Biochemist: The site on this DUF6455 domain-containing protein from Azospirillum is mostly helical, and it mixes small and greasy side chains with arginines and glutamates. How does an antibody Fv cover the nonpolar surface while accommodating the charges?

The target sequence is: MEARVDQIEQRALNMPRMMRRLGVDSEAAYGCGLGLMIARAARRCSQCRTVETCTAWLGRPAADTAHRDFCPNAELFERLAG

The starting Fv is: VH: QVQLQESGPGLVKPSETLSLTCTVSGGSISSIPYHWGWIRQPPGKGLEWIGSILAYVFTNYNPSLKSRVTISVDTSKNQFSLKMNSMTAADTAVYYCARAIFEDDDDSGDSFGFYFDYWGQGTLVTVSS VL: QSALTQPPSVSGAPGQRVAISCTGSSANISDSNYVHWYQQLPRTAPKLLIYGKDNRPSGVPDRFSGSQSGTSASLVITGLQPEDEADYFCQSLDKNSFRAVFGTGTKVTVL

Co-folded model of the target and the binder:
């Protein structure tokens, strides 16, 4: 019960952190008419089975490309960062 | 069961700022993929979307109102808010908060919808000159 | 940006069929961009009636149905009843700007 609630909140925090780490400017994306893609990305994150892996990766100070192995939005965010 | 409740003043003077709050119960305002929106309805008229927010990610506004509208969240209180500057008589309306759902076709990913499944009861805001 | 277009009013006797049209630009309505419908009873908040062009939420009678083709959508009420007297709004998403766009509204009168 508590773990499920924590996972819901953690999903919400992980998405903007992932976007920021990968260099996605969310305001610029919405301003360029890419809001549909961000909404689809949020839906993918809501169903993601790798929340704990994502949380751990974001908690590390050094960036790498391991996100490509677990994040359903890796390709999308890299394209949006561009 | 998610419930939404608007609160704020029912009377605003011309040129002043409207401040409304929507309190959400039965669900978390930060639960993706849900968006949270404000919609208004002048008496006897239709529905106008003001804007919506996806918590932590982005806020989007009706272009005709964008210069004077701010939508924000307070996740510690499970609330989201509307501020609208420079109110005029044309802004007299019932203001609704609502939850929005974005869905797409998992098979093709081409089809989509964005709709409001839970609404507050609405609060009448009168701008009195 | 423009509102979706609906007739201002439709009417029918109890038991009859009425239909409400909703039309928009290709950015607002297409075979991949679904229309939703809301019922607003007098002095109440709108209530979701049809979503994703043709799905009924739990509690909505099967005499309400939706369909959509091209840049047009339709809400049909069969077996019209006095409690169906309400305002009906269609709504879609402007895909280019991610804005919710409501229709102009249709008043249904039961004669």

Structural biologist: Every structure and outcome we discuss is a computational prediction, with no assay behind it. H: and L: mark the antibody's heavy and light chains, target residues have no prefix, and numbering runs sequentially along each chain.

At the start, H:I32 and H:Y56 lie against the helix carrying A12, and H:F58 meets E27 and Y30. H:F102, H:F112 and L:F98 gather around L36, while H:D104 and H:D106 pair with the target's arginines. We compare each mutant with the parent sequence, meaning the best design so far.

Biochemist: What happens with H:I32R+H:Y56R+H:D104E+H:S111I?

Structural biologist: Predicted affinity falls sharply. The mutant has no reliable placement, so its contacts are unknown. In the parent, H:I32 sits among R11, A12, C45 and S46, and H:Y56 hydrogen-bonds to E9 and covers A12 and L13. Arginines may suit these partly nonpolar spots poorly, but the changes also touch H:D104, which pairs with R40 and R43, and H:S111 beside R40.

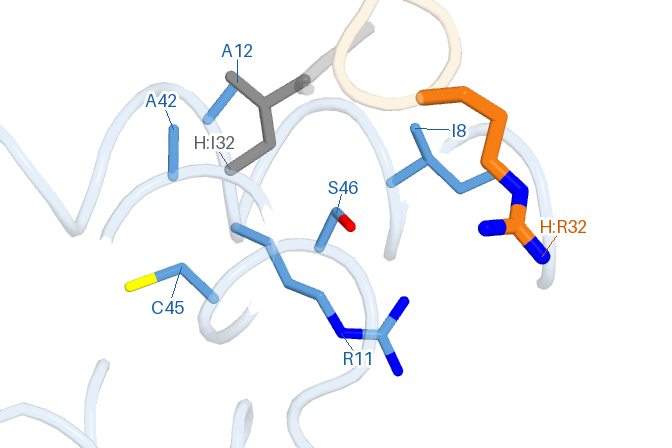
H:I32R is shown near I8, R11, A12, A42, C45 and S46, with the old side chain gray, the new one orange and target residues blue. Throughout, dashed lines are the polar contacts of just the one model drawn; only those that persist from model to model count as bonds in the text.

Biochemist: And H:I32Q+H:L54E+L:L93F+L:N96T?

Structural biologist: It is predicted to bind far worse, again without a trustworthy pose. Glutamine puts an amide where isoleucine offers hydrocarbon, and glutamate brings charge to where H:L54 brushes Y30 and A42. Either could be costly. The original light-chain residues only graze L36 and G33, though their changes can't be cleared of blame.

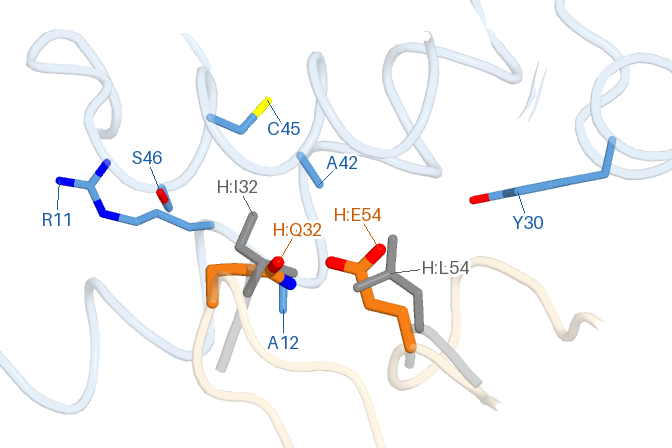
H:I32Q and H:L54E are overlaid on the parent's pose, with R11, A12, Y30, A42, C45 and S46.

Biochemist: What about H:P33D alone?

Structural biologist: Predicted affinity rises, and this becomes the parent sequence. Proline rests against R43 and S46, whereas aspartate only skims S46. However, H:I32 now also reaches M15 and A42, and H:S30 trades its hydrogen bond to E9 for packing. Removing proline may let the loop settle differently. A negative charge near the arginines could also help, although the aspartate forms no salt bridge.

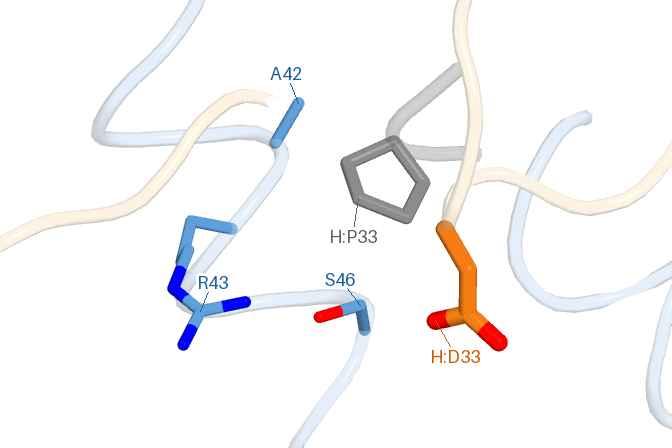
H:P33D is shown with A42, R43 and S46.

Biochemist: How does H:S31D fare?

Structural biologist: Predicted affinity is essentially unchanged, so the parent stays. Aspartate leans on I8, which serine hardly reaches. H:F58 gains I38 and H:T75 hydrogen-bonds to E9, but H:I32 loses M15 and A42. The gains and losses may cancel.

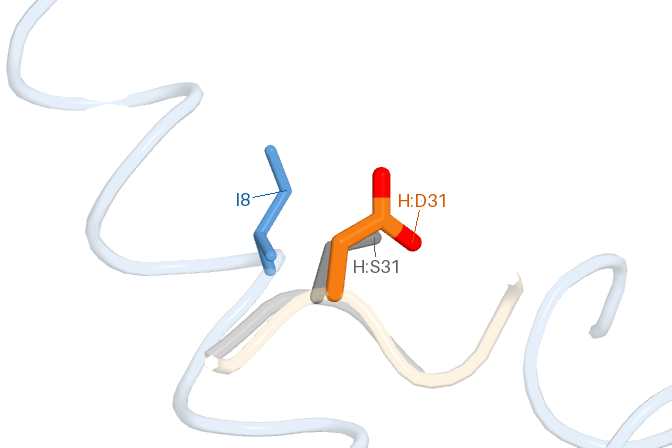
H:S31D is shown beside I8.

Biochemist: Take H:I32F+H:Y56W+H:F102W+L:F98G.

Structural biologist: That is a much poorer predicted binder, with no dependable pose. Side chains grow at H:I32 and H:Y56, both against A12, and at H:F102, which lies on L36, A39 and R40. Meanwhile, glycine removes the L:F98 ring from G35, L36 and A39. Crowding and lost coverage are both plausible causes.

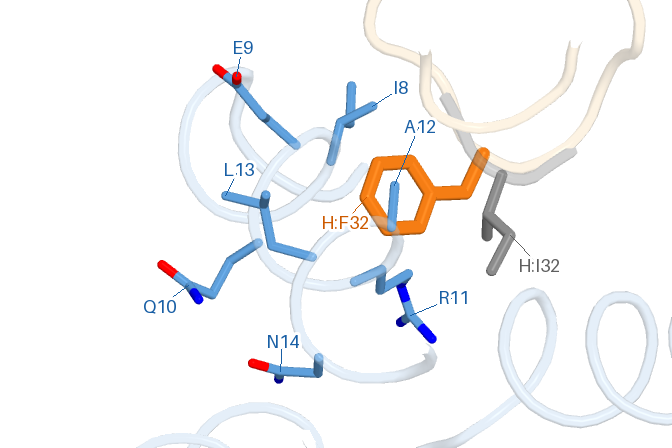
H:I32F is overlaid on the parent's pose, with target residues I8 through N14.

Biochemist: What does H:D110N do?

Structural biologist: It is predicted to bind about as well as the parent, and isn't kept. The backbone hydrogen bond between H:D110 and R40 gives way to a glancing contact. Apparently neither that bond nor this charge is essential here.

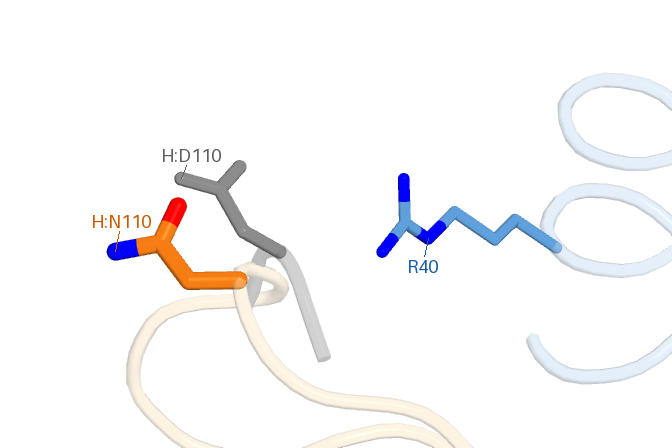
H:D110N is shown beside R40.

Biochemist: And H:I32V+H:Y56K+H:F58Y+L:L93V?

Structural biologist: Predicted affinity falls steeply, and the pose shifts. H:V32 keeps only S46 from isoleucine's broad patch, and H:K56 holds A12 but loses E9 and L13. H:Y58 moves from Y30 to I38 and A42, L:V93 loses touch with L36, and H:V57 loses a backbone hydrogen bond to Y30. Thinner coverage of the A12 helix may contribute, but the shift confounds the individual effects.

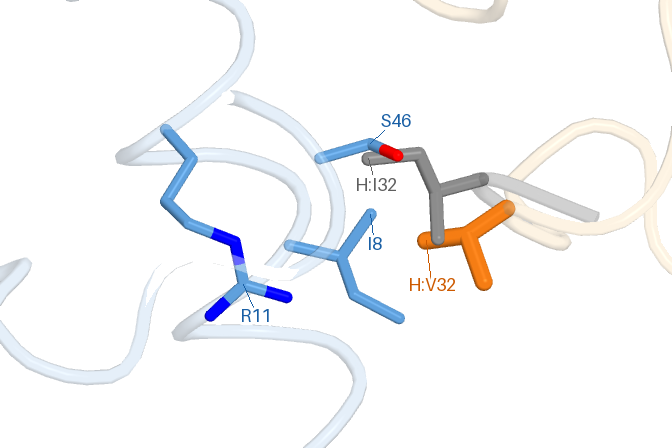
H:I32V is shown with I8, R11 and S46, with the parent laid onto the new pose.

Biochemist: What comes of H:D33V+H:H35Y+H:Y56K+H:F58Y?

Structural biologist: This mutant is predicted to bind worse. H:K56 gives up tyrosine's contacts with E9, A12 and L13 and merely brushes P16, so lysine doesn't pair with the glutamate. H:S30 also loses E9. H:Y58 adds G35 and I38 to Y30, H:Y35 newly grazes A39, and H:V33 skims S46 as aspartate does. I suspect the missing ring at H:56, though this combination can't establish that.

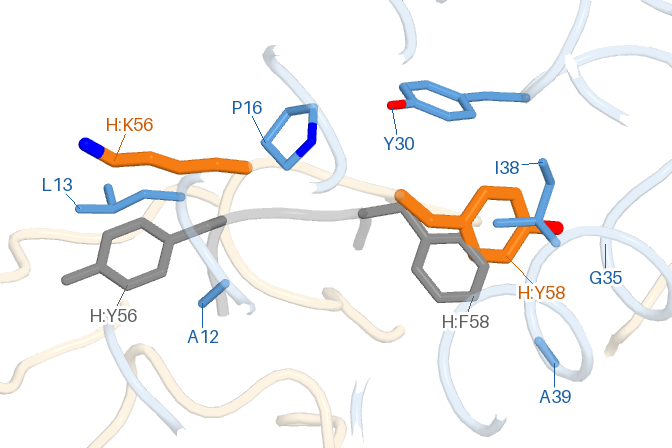
H:Y56K and H:F58Y are shown with A12, L13, P16, Y30, G35, I38 and A39.

Biochemist: And H:Y56G by itself?

Structural biologist: Predicted affinity falls, which ties a loss directly to this position. Glycine abandons E9, A12 and L13 and hardly reaches P16. H:S30 loses E9, H:I32 loses R11, and H:V57 loses its bond to Y30. New contacts from H:F58 to I38 and H:N60 to Y30 don't compensate. Tyrosine probably both covers the helix and steadies neighbouring residues.

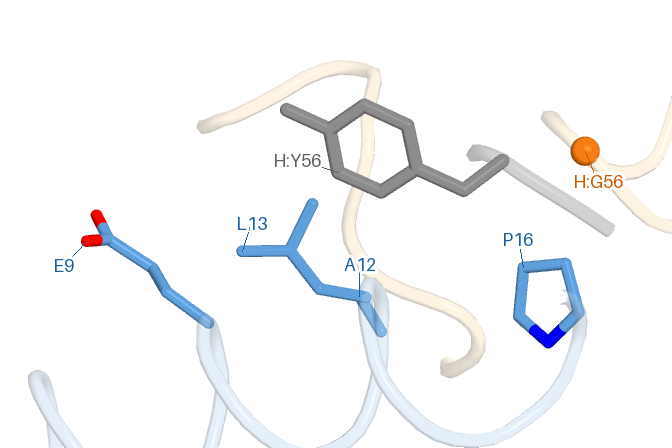
H:Y56G is shown with E9, A12, L13 and P16.

Biochemist: How about H:S28V+H:I32W+H:G109W+L:L93V?

Structural biologist: It is a far poorer predicted binder. H:W32 keeps most of isoleucine's partners, exchanging C45 for P16, while H:W109 lies against R40 and R44 and makes a backbone hydrogen bond to R40. H:F58 gains I38. But H:Y56 loses E9, H:V57 loses M15, and the valines at H:28 and L:93 drop faint contacts with I8 and L36. The bulky rings may displace their neighbours, though the contacts don't clearly explain so large a fall.

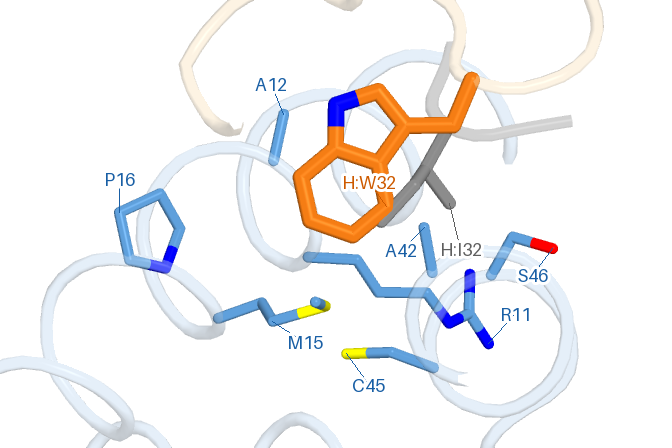
H:I32W is shown with R11, A12, M15, P16, A42, C45 and S46.

Biochemist: What of H:S31D+H:Y56H+H:F58P+L:F98E?

Structural biologist: Predicted affinity falls a long way, and the pose is too uncertain to read. H:S31D is neutral alone, so suspicion goes to the others. Histidine shrinks the ring over A12 and L13, proline removes the one against Y30, and glutamate puts charge against nonpolar G35, L36 and A39.

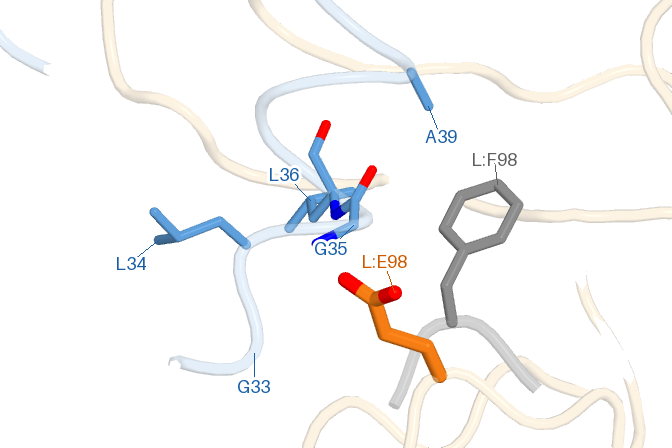
L:F98E is overlaid on the parent's pose, with G33, L34, G35, L36 and A39.

Biochemist: And H:S30L+H:I32L+H:V57I+H:N60S?

Structural biologist: This is a better predicted binder and becomes the parent sequence. H:L30 stays against E9, and H:L32 retains isoleucine's partners except A42. H:I57 adds P16 to M15, and its backbone hydrogen bond moves from Y30 to S26. H:S60 meets Y30, where asparagine has no steady contact. H:F58 gains I38, and the L:S97 backbone bonds to Y30.

Modest aliphatic adjustments may improve the fit, but no single change can take the credit. H:Y56 loses E9 here, so that hydrogen bond seems dispensable.

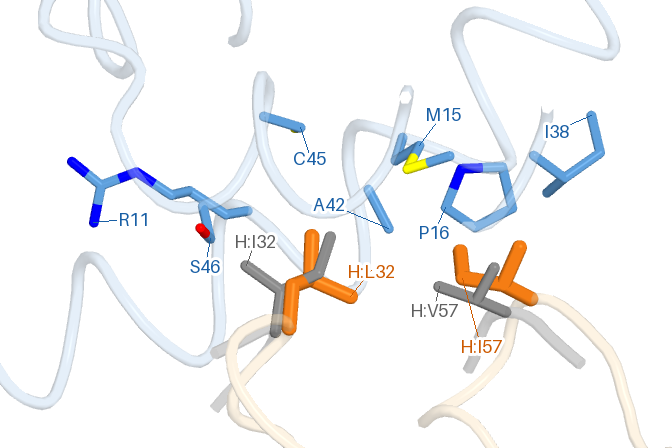
H:I32L and H:V57I are shown with R11, M15, P16, I38, A42, C45 and S46.

Biochemist: What happens with H:L32A+H:D33I+H:I57G+L:P57A?

Structural biologist: It is predicted to bind much worse. H:A32 keeps A12 and S46 but loses R11, M15 and C45. H:G57 lets go of M15, P16 and S26, and H:I33 can't make the hydrogen bond to S46 that aspartate forms in this parent. H:Y56 loses A12 and L:S97 loses Y30, although H:S28 gains a bond to E9. Neither residue at L:57 has a steady target contact. Uncovering M15 from both sides is a plausible part of the cost.

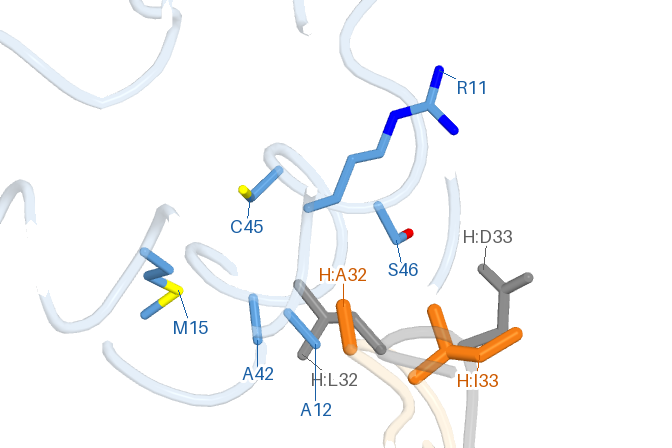
H:L32A and H:D33I are shown with R11, A12, M15, A42, C45 and S46.

Biochemist: And H:A55V?

Structural biologist: Predicted affinity rises, making this the parent sequence. Alanine grazes A12, yet valine has no steady target contact, so the benefit looks indirect. H:S28 now rests against E9 and hydrogen-bonds to it, and H:L30 reaches A12 as H:Y56 leaves it. The larger side chain may reposition the adjoining loops.

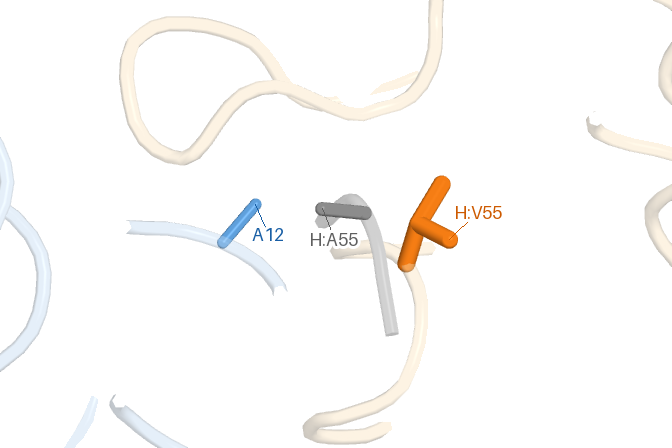
H:A55V is shown near A12.

Biochemist: What does H:F112Y do?

Structural biologist: Predicted affinity holds about level, and the parent stays. Either ring lies against L36, and the added hydroxyl finds no new partner on the target.

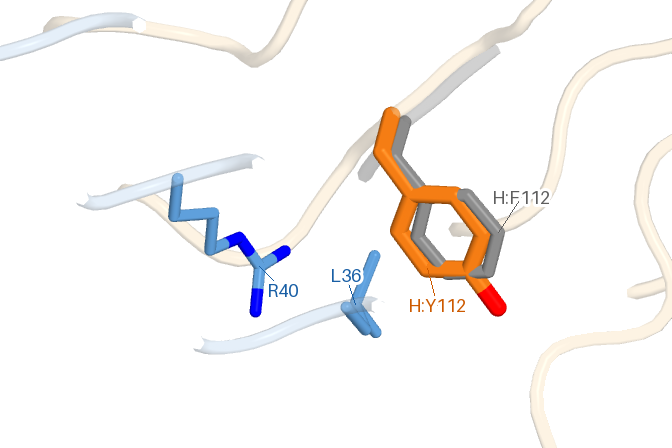
H:F112Y is shown with L36 and R40.

Biochemist: And H:S31N?

Structural biologist: It is neither a better nor a poorer predicted binder, so it isn't carried forward. Serine brushes I8 and A12, while asparagine sits more firmly on I8. As with aspartate, that closer contact seems to add little.

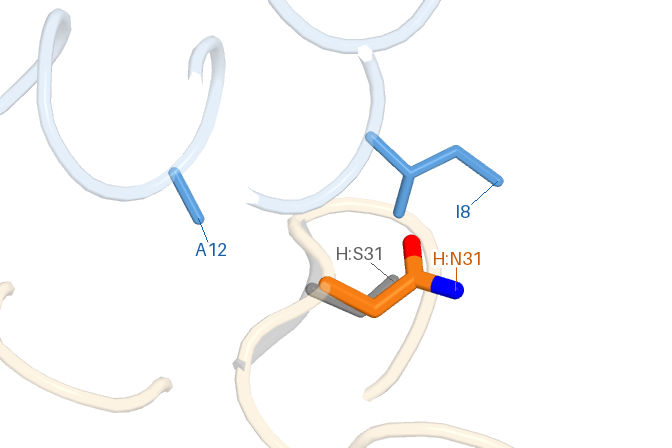
H:S31N is shown with I8 and A12.

Biochemist: Which design comes out best overall?

Structural biologist: The one carrying H:S30L+H:I32L+H:P33D+H:A55V+H:V57I+H:N60S, with the light chain unchanged. It is predicted to bind far better than the starting Fv, and its modelled interface is confident.

Its sequence is: VH: QVQLQESGPGLVKPSETLSLTCTVSGGSILSLDYHWGWIRQPPGKGLEWIGSILVYIFTSYNPSLKSRVTISVDTSKNQFSLKMNSMTAADTAVYYCARAIFEDDDDSGDSFGFYFDYWGQGTLVTVSS VL: QSALTQPPSVSGAPGQRVAISCTGSSANISDSNYVHWYQQLPRTAPKLLIYGKDNRPSGVPDRFSGSQSGTSASLVITGLQPEDEADYFCQSLDKNSFRAVFGTGTKVTVL

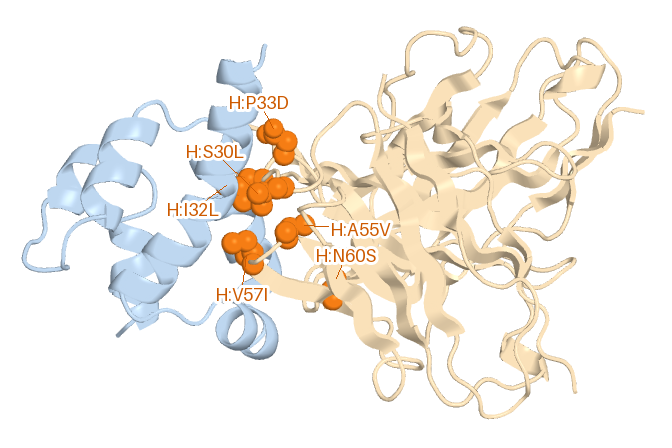
The final complex shows the target in pale blue, the binder in pale orange and the side chains that differ from the start as orange spheres.

Biochemist: So what does this target want from a binder?

Structural biologist: The predictions favor nonpolar coverage of A12, L13, M15 and P16, supplied by leucines at H:30 and H:32, tyrosine at H:56 and isoleucine at H:57, with valine at H:55 apparently helping indirectly. Aromatic rings carry the other patch: H:F58 meets Y30, G35 and I38, while H:F102, H:F112 and L:F98 surround L36.

Polar groups complete the fit. H:S28 bonds to E9, H:D33 to S46, and H:D104 pairs with R40, while backbone bonds reach S26, E27, Y30, R40 and R43. Small serine at H:60 sits against Y30. The modest changes tried at H:31, H:110 and H:112 make little difference.

The clearest thing to avoid is stripping the ring from H:56. The predictions also discourage polar, smaller or aromatic replacements at H:32, glycine at H:57, and glycine or glutamate at L:98, though those warnings rest on mutants with several changes at once.